Designing an antibody Fv against a serine/threonine protein kinase

The target is a serine/threonine protein kinase, or possibly one domain of it: MTKLTKNISRHEVECKCNGSFGVCHAKGIDIEAALIVQDACDHFAEKRGLERSIVLINSASRCAGYNDAPVSEGGAGGSKNSYHKTAMAIDHRIQGVSIKDLYDYYNKKYPNRLGLGYYPPNEEKGTRGFVHLDSRSRRARW

Its binding site combines hydrophobic strand residues with loops rich in charged side chains. The starting Fv is: VH: DVKLQESGGGLVQPGGSLKLSCAASGFTFSSYDMSWVRQTPEKRLEWVAYITSGGISTYYPDTVKGRFTISRDNAKNTLYLQMNSLKEDTAMYYCARVRFSRLVDDKMDVWGAGTTVTVSS VL: DIQMTQSPSSLSASLGGKVTITCKASQDIENYLAWYQHKPGKGPRLLIHYTSKLHPGIPSRFSGSGSGRDYSFSISNLEPEDIATYYCLQTYFGYTFGGGTKLEIK

Predicted starting complex, target first:
Amino acid sequence: MTKLTKNISRHEVECKCNGSFGVCHAKGIDIEAALIVQDACDHFAEKRGLERSIVLINSASRCAGYNDAPVSEGGAGGSKNSYHKTAMAIDHRIQGVSIKDLYDYYNKKYPNRLGLGYYPPNEEKGTRGFVHLDSRSRRARW
Amino acid sequence: DVKLQESGGGLVQPGGSLKLSCAASGFTFSSYDMSWVRQTPEKRLEWVAYITSGGISTYYPDTVKGRFTISRDNAKNTLYLQMNSLKEDTAMYYCARVRFSRLVDDKMDVWGAGTTVTVSS
Amino acid sequence: DIQMTQSPSSLSASLGGKVTITCKASQDIENYLAWYQHKPGKGPRLLIHYTSKLHPGIPSRFSGSGSGRDYSFSISNLEPEDIATYYCLQTYFGYTFGGGTKLEIK
Repeated sequence: MTKLTKNISRHEVECKCNGSFGVCHAKGIDIEAALIVQDACDHFAEKRGLERSIVLINSASRCAGYNDAPVSEGGAGGSKNSYHKTAMAIDHRIQGVSIKDLYDYYNKKYPNRLGLGYYPPNEEKGTRGFVHLDSRSRRARW
Repeated sequence: DVKLQESGGGLVQPGGSLKLSCAASGFTFSSYDMSWVRQTPEKRLEWVAYITSGGISTYYPDTVKGRFTISRDNAKNTLYLQMNSLKEDTAMYYCARVRFSRLVDDKMDVWGAGTTVTVSS
Repeated sequence: DIQMTQSPSSLSASLGGKVTITCKASQDIENYLAWYQHKPGKGPRLLIHYTSKLHPGIPSRFSGSGSGRDYSFSISNLEPEDIATYYCLQTYFGYTFGGGTKLEIK
């Protein structure tokens, strides 16, 4: 299993289109985005008395076809201008770390840059939450 | 009603391969992480694979890492376990839905009835 | 990795009585502990999560407590349907089940 970082494997950041929108070249990720997520993994492992974290990636690189297609057609239903399409974004969570704590970690550490999106869990629907993180140079929060 | 049903178990020789399936119904399958857990002949429960709702991240204990592959087809509401290089893997295999908690812990709140895998010459 | 030691491995008790089962973790698991009931021919059934939180539909005669590394599970007012094997599960880092406790009612 080929690793990009201690906690992130290469296949975890590839587009999940499975070729449904033609030949897919969205196979890599901006290394800075991966290293920022790895830093959070290291921080929370230390805080929790663990040798490592378990990071769970929902989505990372997306080809244009997959990103733009609606969920009803097997796509991601993403924004037309998504940083997932430029291989700069990672939607993720860490086992045992609340979405709020993960978001707050990035927000405090990078007050003047990154795109950070807060997507809380919905207990009634049973859906998990995640943090969207992209490595843009300017600040964006939602 | 929420239901999980495993299939694909059977008798297999050491070194062989087998693929298990788990059919899900009664809930939005693509919204949940899923897991495989097995019960050994000694009646121990062992977690063997975990997959995120989107199918991107997987996690395995060392005992099966490199030999087992968990996957899912969200369009077909089906979870899979590909098992290769079988050896001391005789067990009843269960699929389970993982539900999050606001207290941050994971709950395997729905399970199937299991399918039996026997590794024997 | 986190190891779980469950005690006892088996026990026998009278109808209407109370039993207590314990699990000890190899490190602090911060209440990330669940209890499952398992009967032959069926999948495991979630009883309790996060140490003491009853899963919906589970009777209040099931209870859990503990902290740090040391956790307990009790069944009061034992009924015939409680004949089963019981397992703890840590969910703090990965998943580790305890060795199980077979409950018989005499």

Numbering is sequential along each chain, and residues not marked heavy or light belong to the target. All structures and outcomes here are computed, not measured.

Initially, heavy CDR-H2 lies against E12, L56 and I57, while light CDR-L3 covers R48, L50 and I54. Heavy CDR-H1 and CDR-H3 meet R93, G96 to S98, and P121 to R128.

Bottom line on heavy Y50D, heavy S57Q, heavy T58H and light Y32L: improved predicted binding. The replaced tyrosines largely give up their contacts with L56 and G96, heavy Q57 only grazes E12 where serine hydrogen-bonded, and heavy 58 still has no steady partner. These contacts do not explain the gain. This becomes the best design so far, and all four substitutions carry forward.

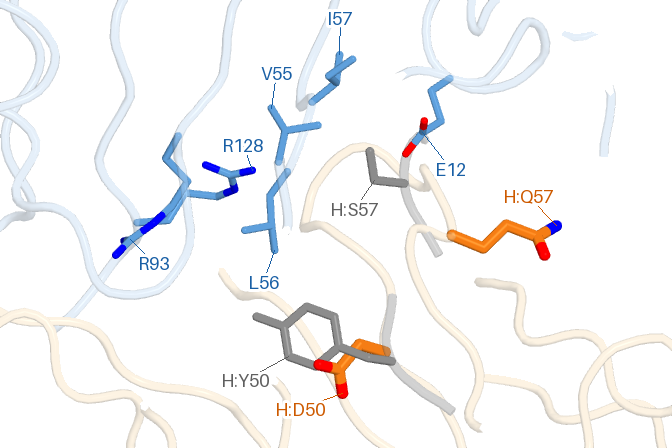
Heavy S57Q and Y50D near target E12, L56 and R128, with old side chains gray, new ones orange and target residues blue. These views use one predicted model apiece and draw its polar contacts as dashes; the text follows the consensus of the predictions, so the two can differ.

After heavy D33E, heavy V104D, light Y92S and light F93Q, the binder is predicted to bind far more loosely. Heavy E33 keeps the R128 salt bridge, but heavy D104 leaves G96 and V97, light S92 loses L50, and light Q93 covers less target surface. Stripping aromatic rings from a hydrophobic patch plausibly contributes.

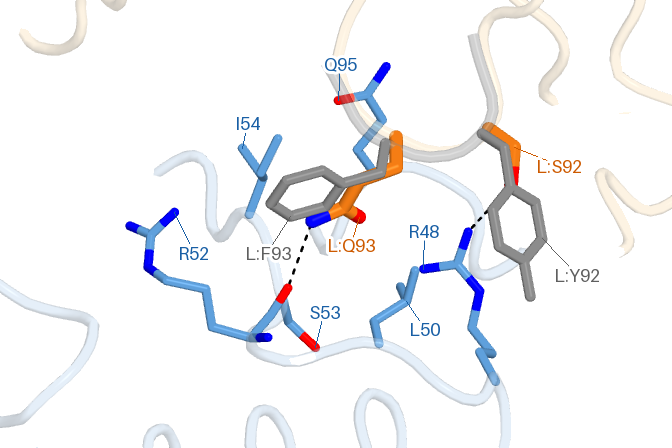
Light F93Q and Y92S near target R48, L50 and I54.

Predicted affinity for the target after heavy Q57N, R99Q and V104N: reduced. Both asparagines add hydrogen bonds, but heavy Q99 reaches only E123, whereas arginine held E124 to G126. New hydrogen bonds may gain little, since polar groups must shed water to form them.

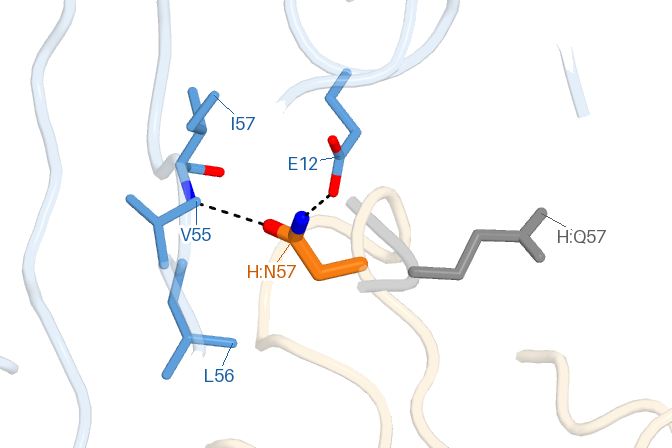
Heavy Q57N near target E12, L56 and I57.

Bottom line on heavy S53Q, heavy I56V, heavy D106I and light Y92L: poorer predicted binding. The smaller heavy V56 loses E12, I57 and N58, heavy I106 trades a hydrogen bond to Q95 for packing, and light L92 loses L50 and its hydrogen bonds to R48. Any of these could be responsible.

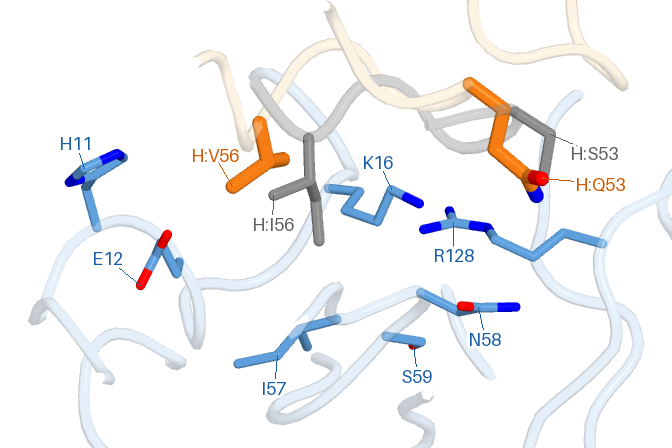
Heavy I56V and S53Q near target E12, K16 and R128.

After heavy S31F, heavy F100N, light G94T and light Y95R, the binder is expected to bind much more loosely. Heavy N100 hydrogen-bonds to R128 but lacks the ring's contacts with R93 and T127, suggesting this spot prefers a hydrophobic group. Light R95 also brings a charge with no steady target partner.

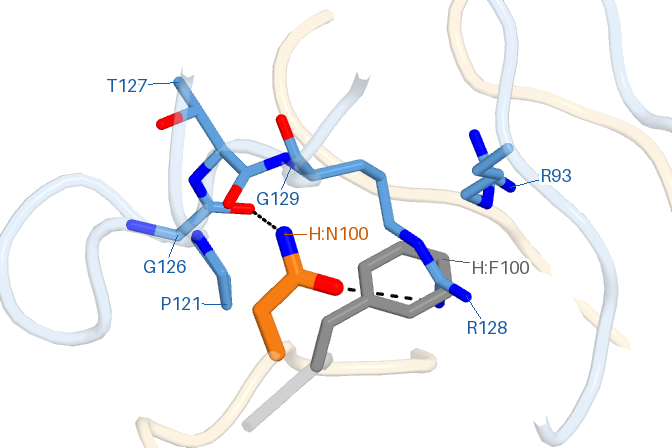
Heavy F100N near target R93, P121 and R128.

Computed affinity after heavy Y32R, heavy R102F, light L32G and light Y92F: greatly reduced. Heavy 32 loses K125 and T127, and heavy 102 loses its E123 salt bridge. The Fv docks differently, with light F92 against G96 to S98 instead of R48, which makes individual effects hard to read.

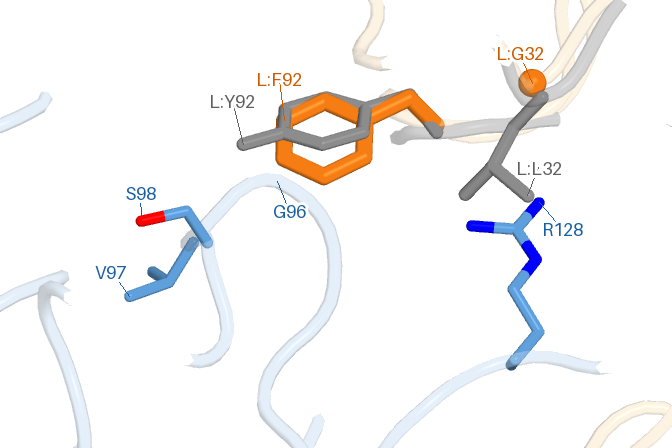
Light Y92F and L32G near target G96 to S98, with the old binder laid onto the new pose.

Bottom line on heavy D33Q, heavy H58M and light F93M: much poorer modelled binding. Neutral heavy Q33 replaces the R128 salt bridge with a hydrogen bond, light M93 loses S53, and heavy M58 only skims H11 and E12. The missing charge and ring are both plausible causes.

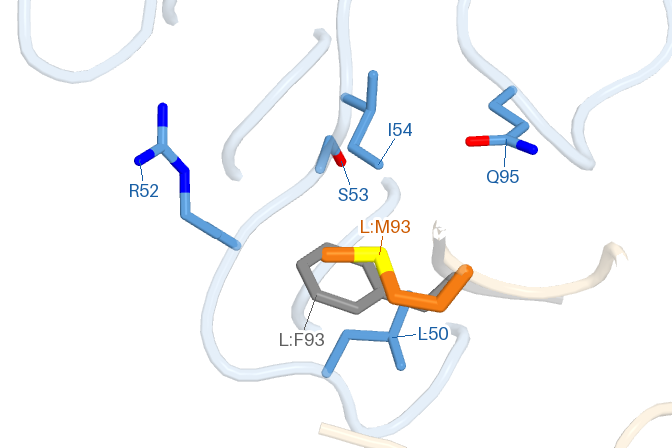
Light F93M near target L50, S53 and I54.

After heavy S53N, light Y92E and light F93H, predicted binding is far looser. Light E92 gains a salt bridge to R48 but leaves L50, while light H93 loses R52. Charge pairing seems a poor exchange for broad packing here.

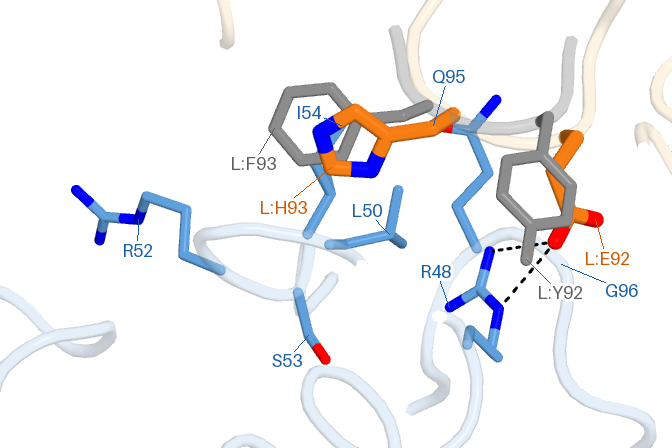
Light F93H and Y92E near target R48, L50 and R52.

Expected affinity after heavy D33S, heavy G54P, heavy D106E and light F93Y: reduced. The R128 salt bridge passes from heavy 33 to heavy E106, and light Y93 keeps phenylalanine's contacts. The relocated bridge may be less useful, or proline may strain the loop.

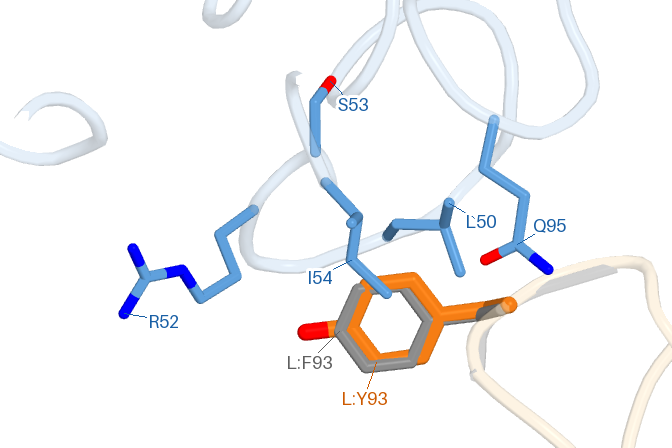
Light F93Y near target L50, R52 and I54.

Bottom line on heavy D106N, light Q27Y and light F93Y: much poorer predicted binding. Heavy N106 loses the Q95 hydrogen bond, light 27 stays peripheral, and light Y93 packs as phenylalanine did. Such modest contact changes leave the large drop unexplained.

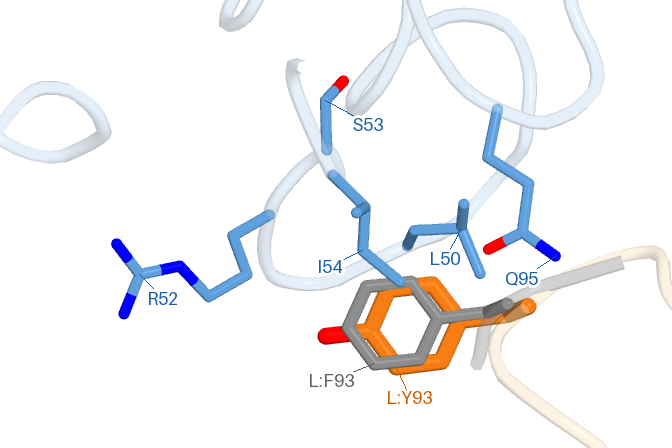
Light F93Y near target S53, I54 and Q95.

After heavy D33E, heavy R102K, light F93L and light Y95F, the Fv is predicted to bind much more loosely. Heavy E33 adds a salt bridge to R93, but heavy K102 scarcely reaches E123, and light L93 loses R52 and S53. Even conservative substitutions alter reach and shape, which may matter here.

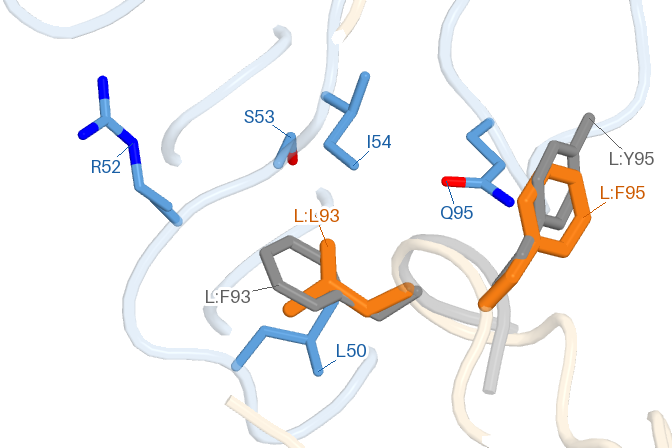
Light F93L and Y95F near target L50, I54 and Q95.

Modelled affinity after heavy Y32L, heavy R99Q and light G94W: sharply reduced. Both heavy substitutions remove hydrogen bonds to the K125 backbone. Light W94 reaches I54, but light 91 and light 94 lose their backbone hydrogen bonds to Q95, perhaps because tryptophan crowds the loop.

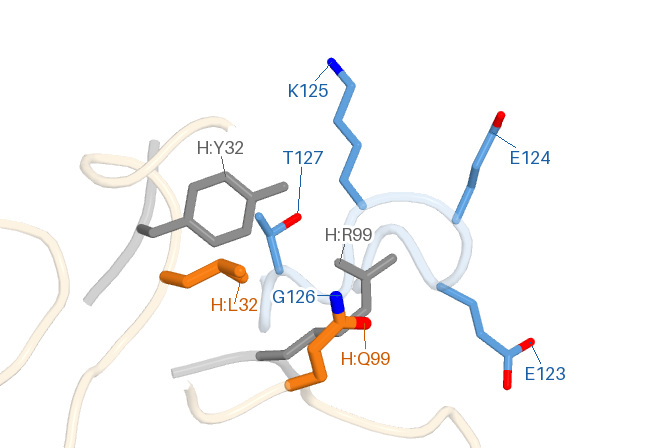
Heavy R99Q and Y32L near target E123 to T127.

Bottom line on heavy S31P, heavy S101N and light T91I: far poorer computed binding. Heavy N101 settles against E123, but light I91 loses the backbone hydrogen bond to Q95. Heavy Y32 and heavy R99 also lose contacts with K125, possibly because their loops shift.

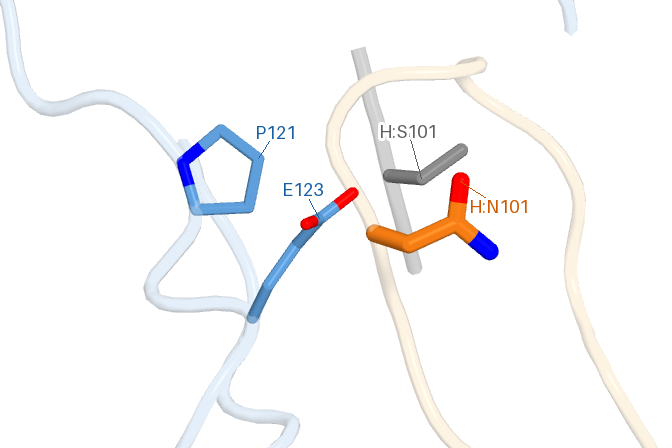
Heavy S101N near target P121 and E123.

After heavy I56V and light Y92N, G94Y and Y95E, binding is expected to be much looser. Light Y94 adds contact with I54, but heavy V56 loses I57 and N58, and light N92 loses L50. That lost packing may outweigh the gain, and light E95 finds no target partner for its charge.

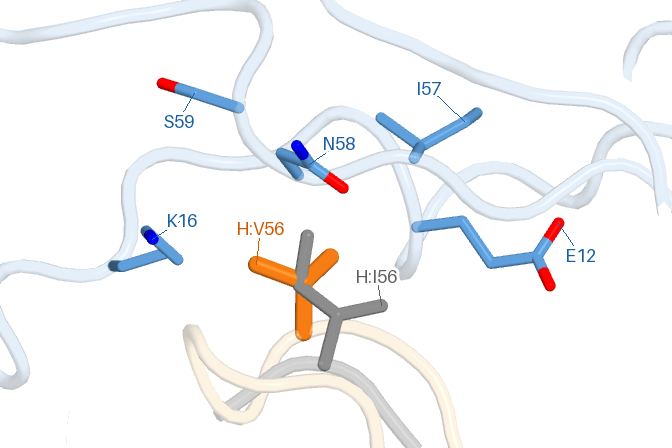
Heavy I56V near target E12, K16 and I57.

Predicted affinity after heavy F100L, heavy V104G and light G94L: improved. Heavy L100 keeps R93 and P121 and trades G126 to R128 for hydrophobic I99. Light L94 adds packing against I54 while retaining its backbone hydrogen bond to Q95. These nonpolar matches may outweigh the contacts lost at heavy G104 and heavy Y32, though no substitution is tested alone. All three carry forward into the new best design so far.

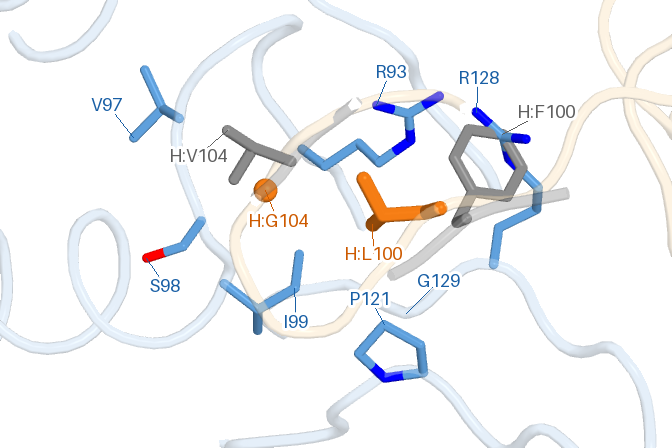
Heavy F100L and V104G near target R93, S98, I99 and P121.

Bottom line on heavy G104R, heavy D106S, light E30Y and light T91H: much poorer predicted binding. The Fv cannot be placed reliably, so its new contacts are unknown. Heavy D106 pairs with R93 in the best design so far, and removing acids while adding arginine may suit this arginine-rich site poorly.

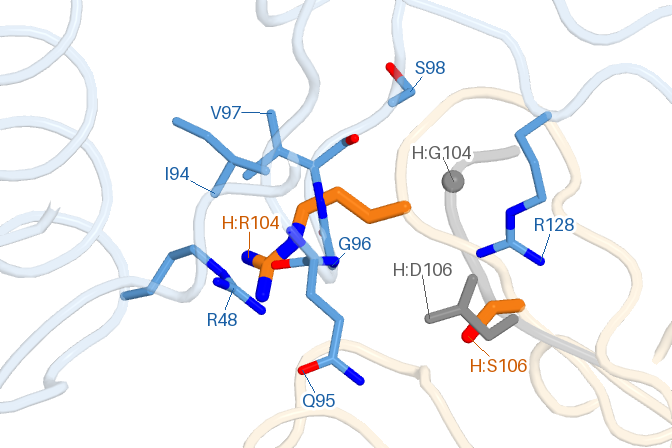
Heavy G104R and D106S near target Q95, S98 and R128, with the variant laid onto the earlier pose.

After heavy R102L and light T91L, Y92D and Y95S, the binder is predicted to bind far more loosely. Again the pose is too uncertain to interpret. Removing the light Y92 ring from R48 and L50 is one possible cause.

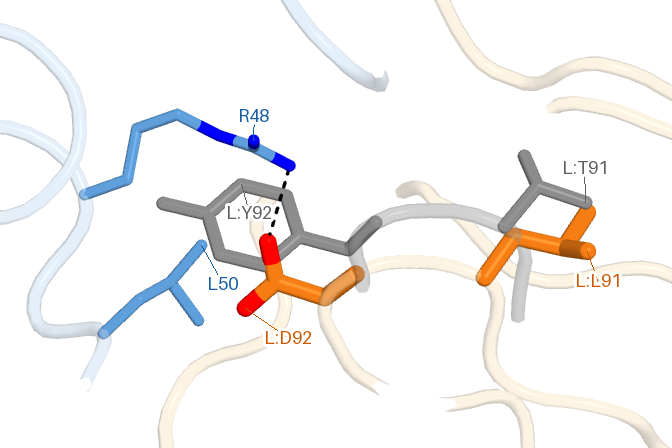
Light Y92D and T91L near target R48 and L50.

The best design overall carries heavy Y50D, S57Q, T58H, F100L and V104G with light Y32L and G94L. Its interface is confidently modelled, and it is predicted to bind far better than the start: VH: DVKLQESGGGLVQPGGSLKLSCAASGFTFSSYDMSWVRQTPEKRLEWVADITSGGIQHYYPDTVKGRFTISRDNAKNTLYLQMNSLKEDTAMYYCARVRLSRLGDDKMDVWGAGTTVTVSS VL: DIQMTQSPSSLSASLGGKVTITCKASQDIENLLAWYQHKPGKGPRLLIHYTSKLHPGIPSRFSGSGSGRDYSFSISNLEPEDIATYYCLQTYFLYTFGGGTKLEIK

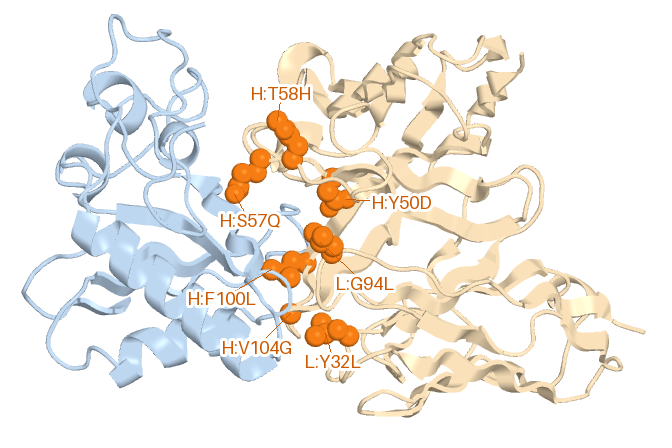
The final complex, with the target pale blue, the binder pale orange and side chains changed from the start as orange spheres.

The predictions favor hydrophobic coverage supported by well-placed polar contacts, although grouped substitutions make each preference an inference. The light chain does best with tyrosine at light 92 against R48 and L50, phenylalanine at light 93 across L50, R52 and I54, and leucine at light 94 against I54, its backbone bonded to Q95. The heavy chain does best with a hydrophobic residue at heavy 100 near I99 and P121, aspartates at heavy 33 and heavy 106 facing the R93 and R128 pair, and arginine at heavy 99 bonding to the backbone around E123. Heavy I56, heavy Q57 and heavy Y59 supply packing and hydrogen bonds at E12 and along I54 to I57. The predictions argue against replacing the light 92 and light 93 rings, neutralizing those aspartates, shortening heavy R99, or enlarging light T91.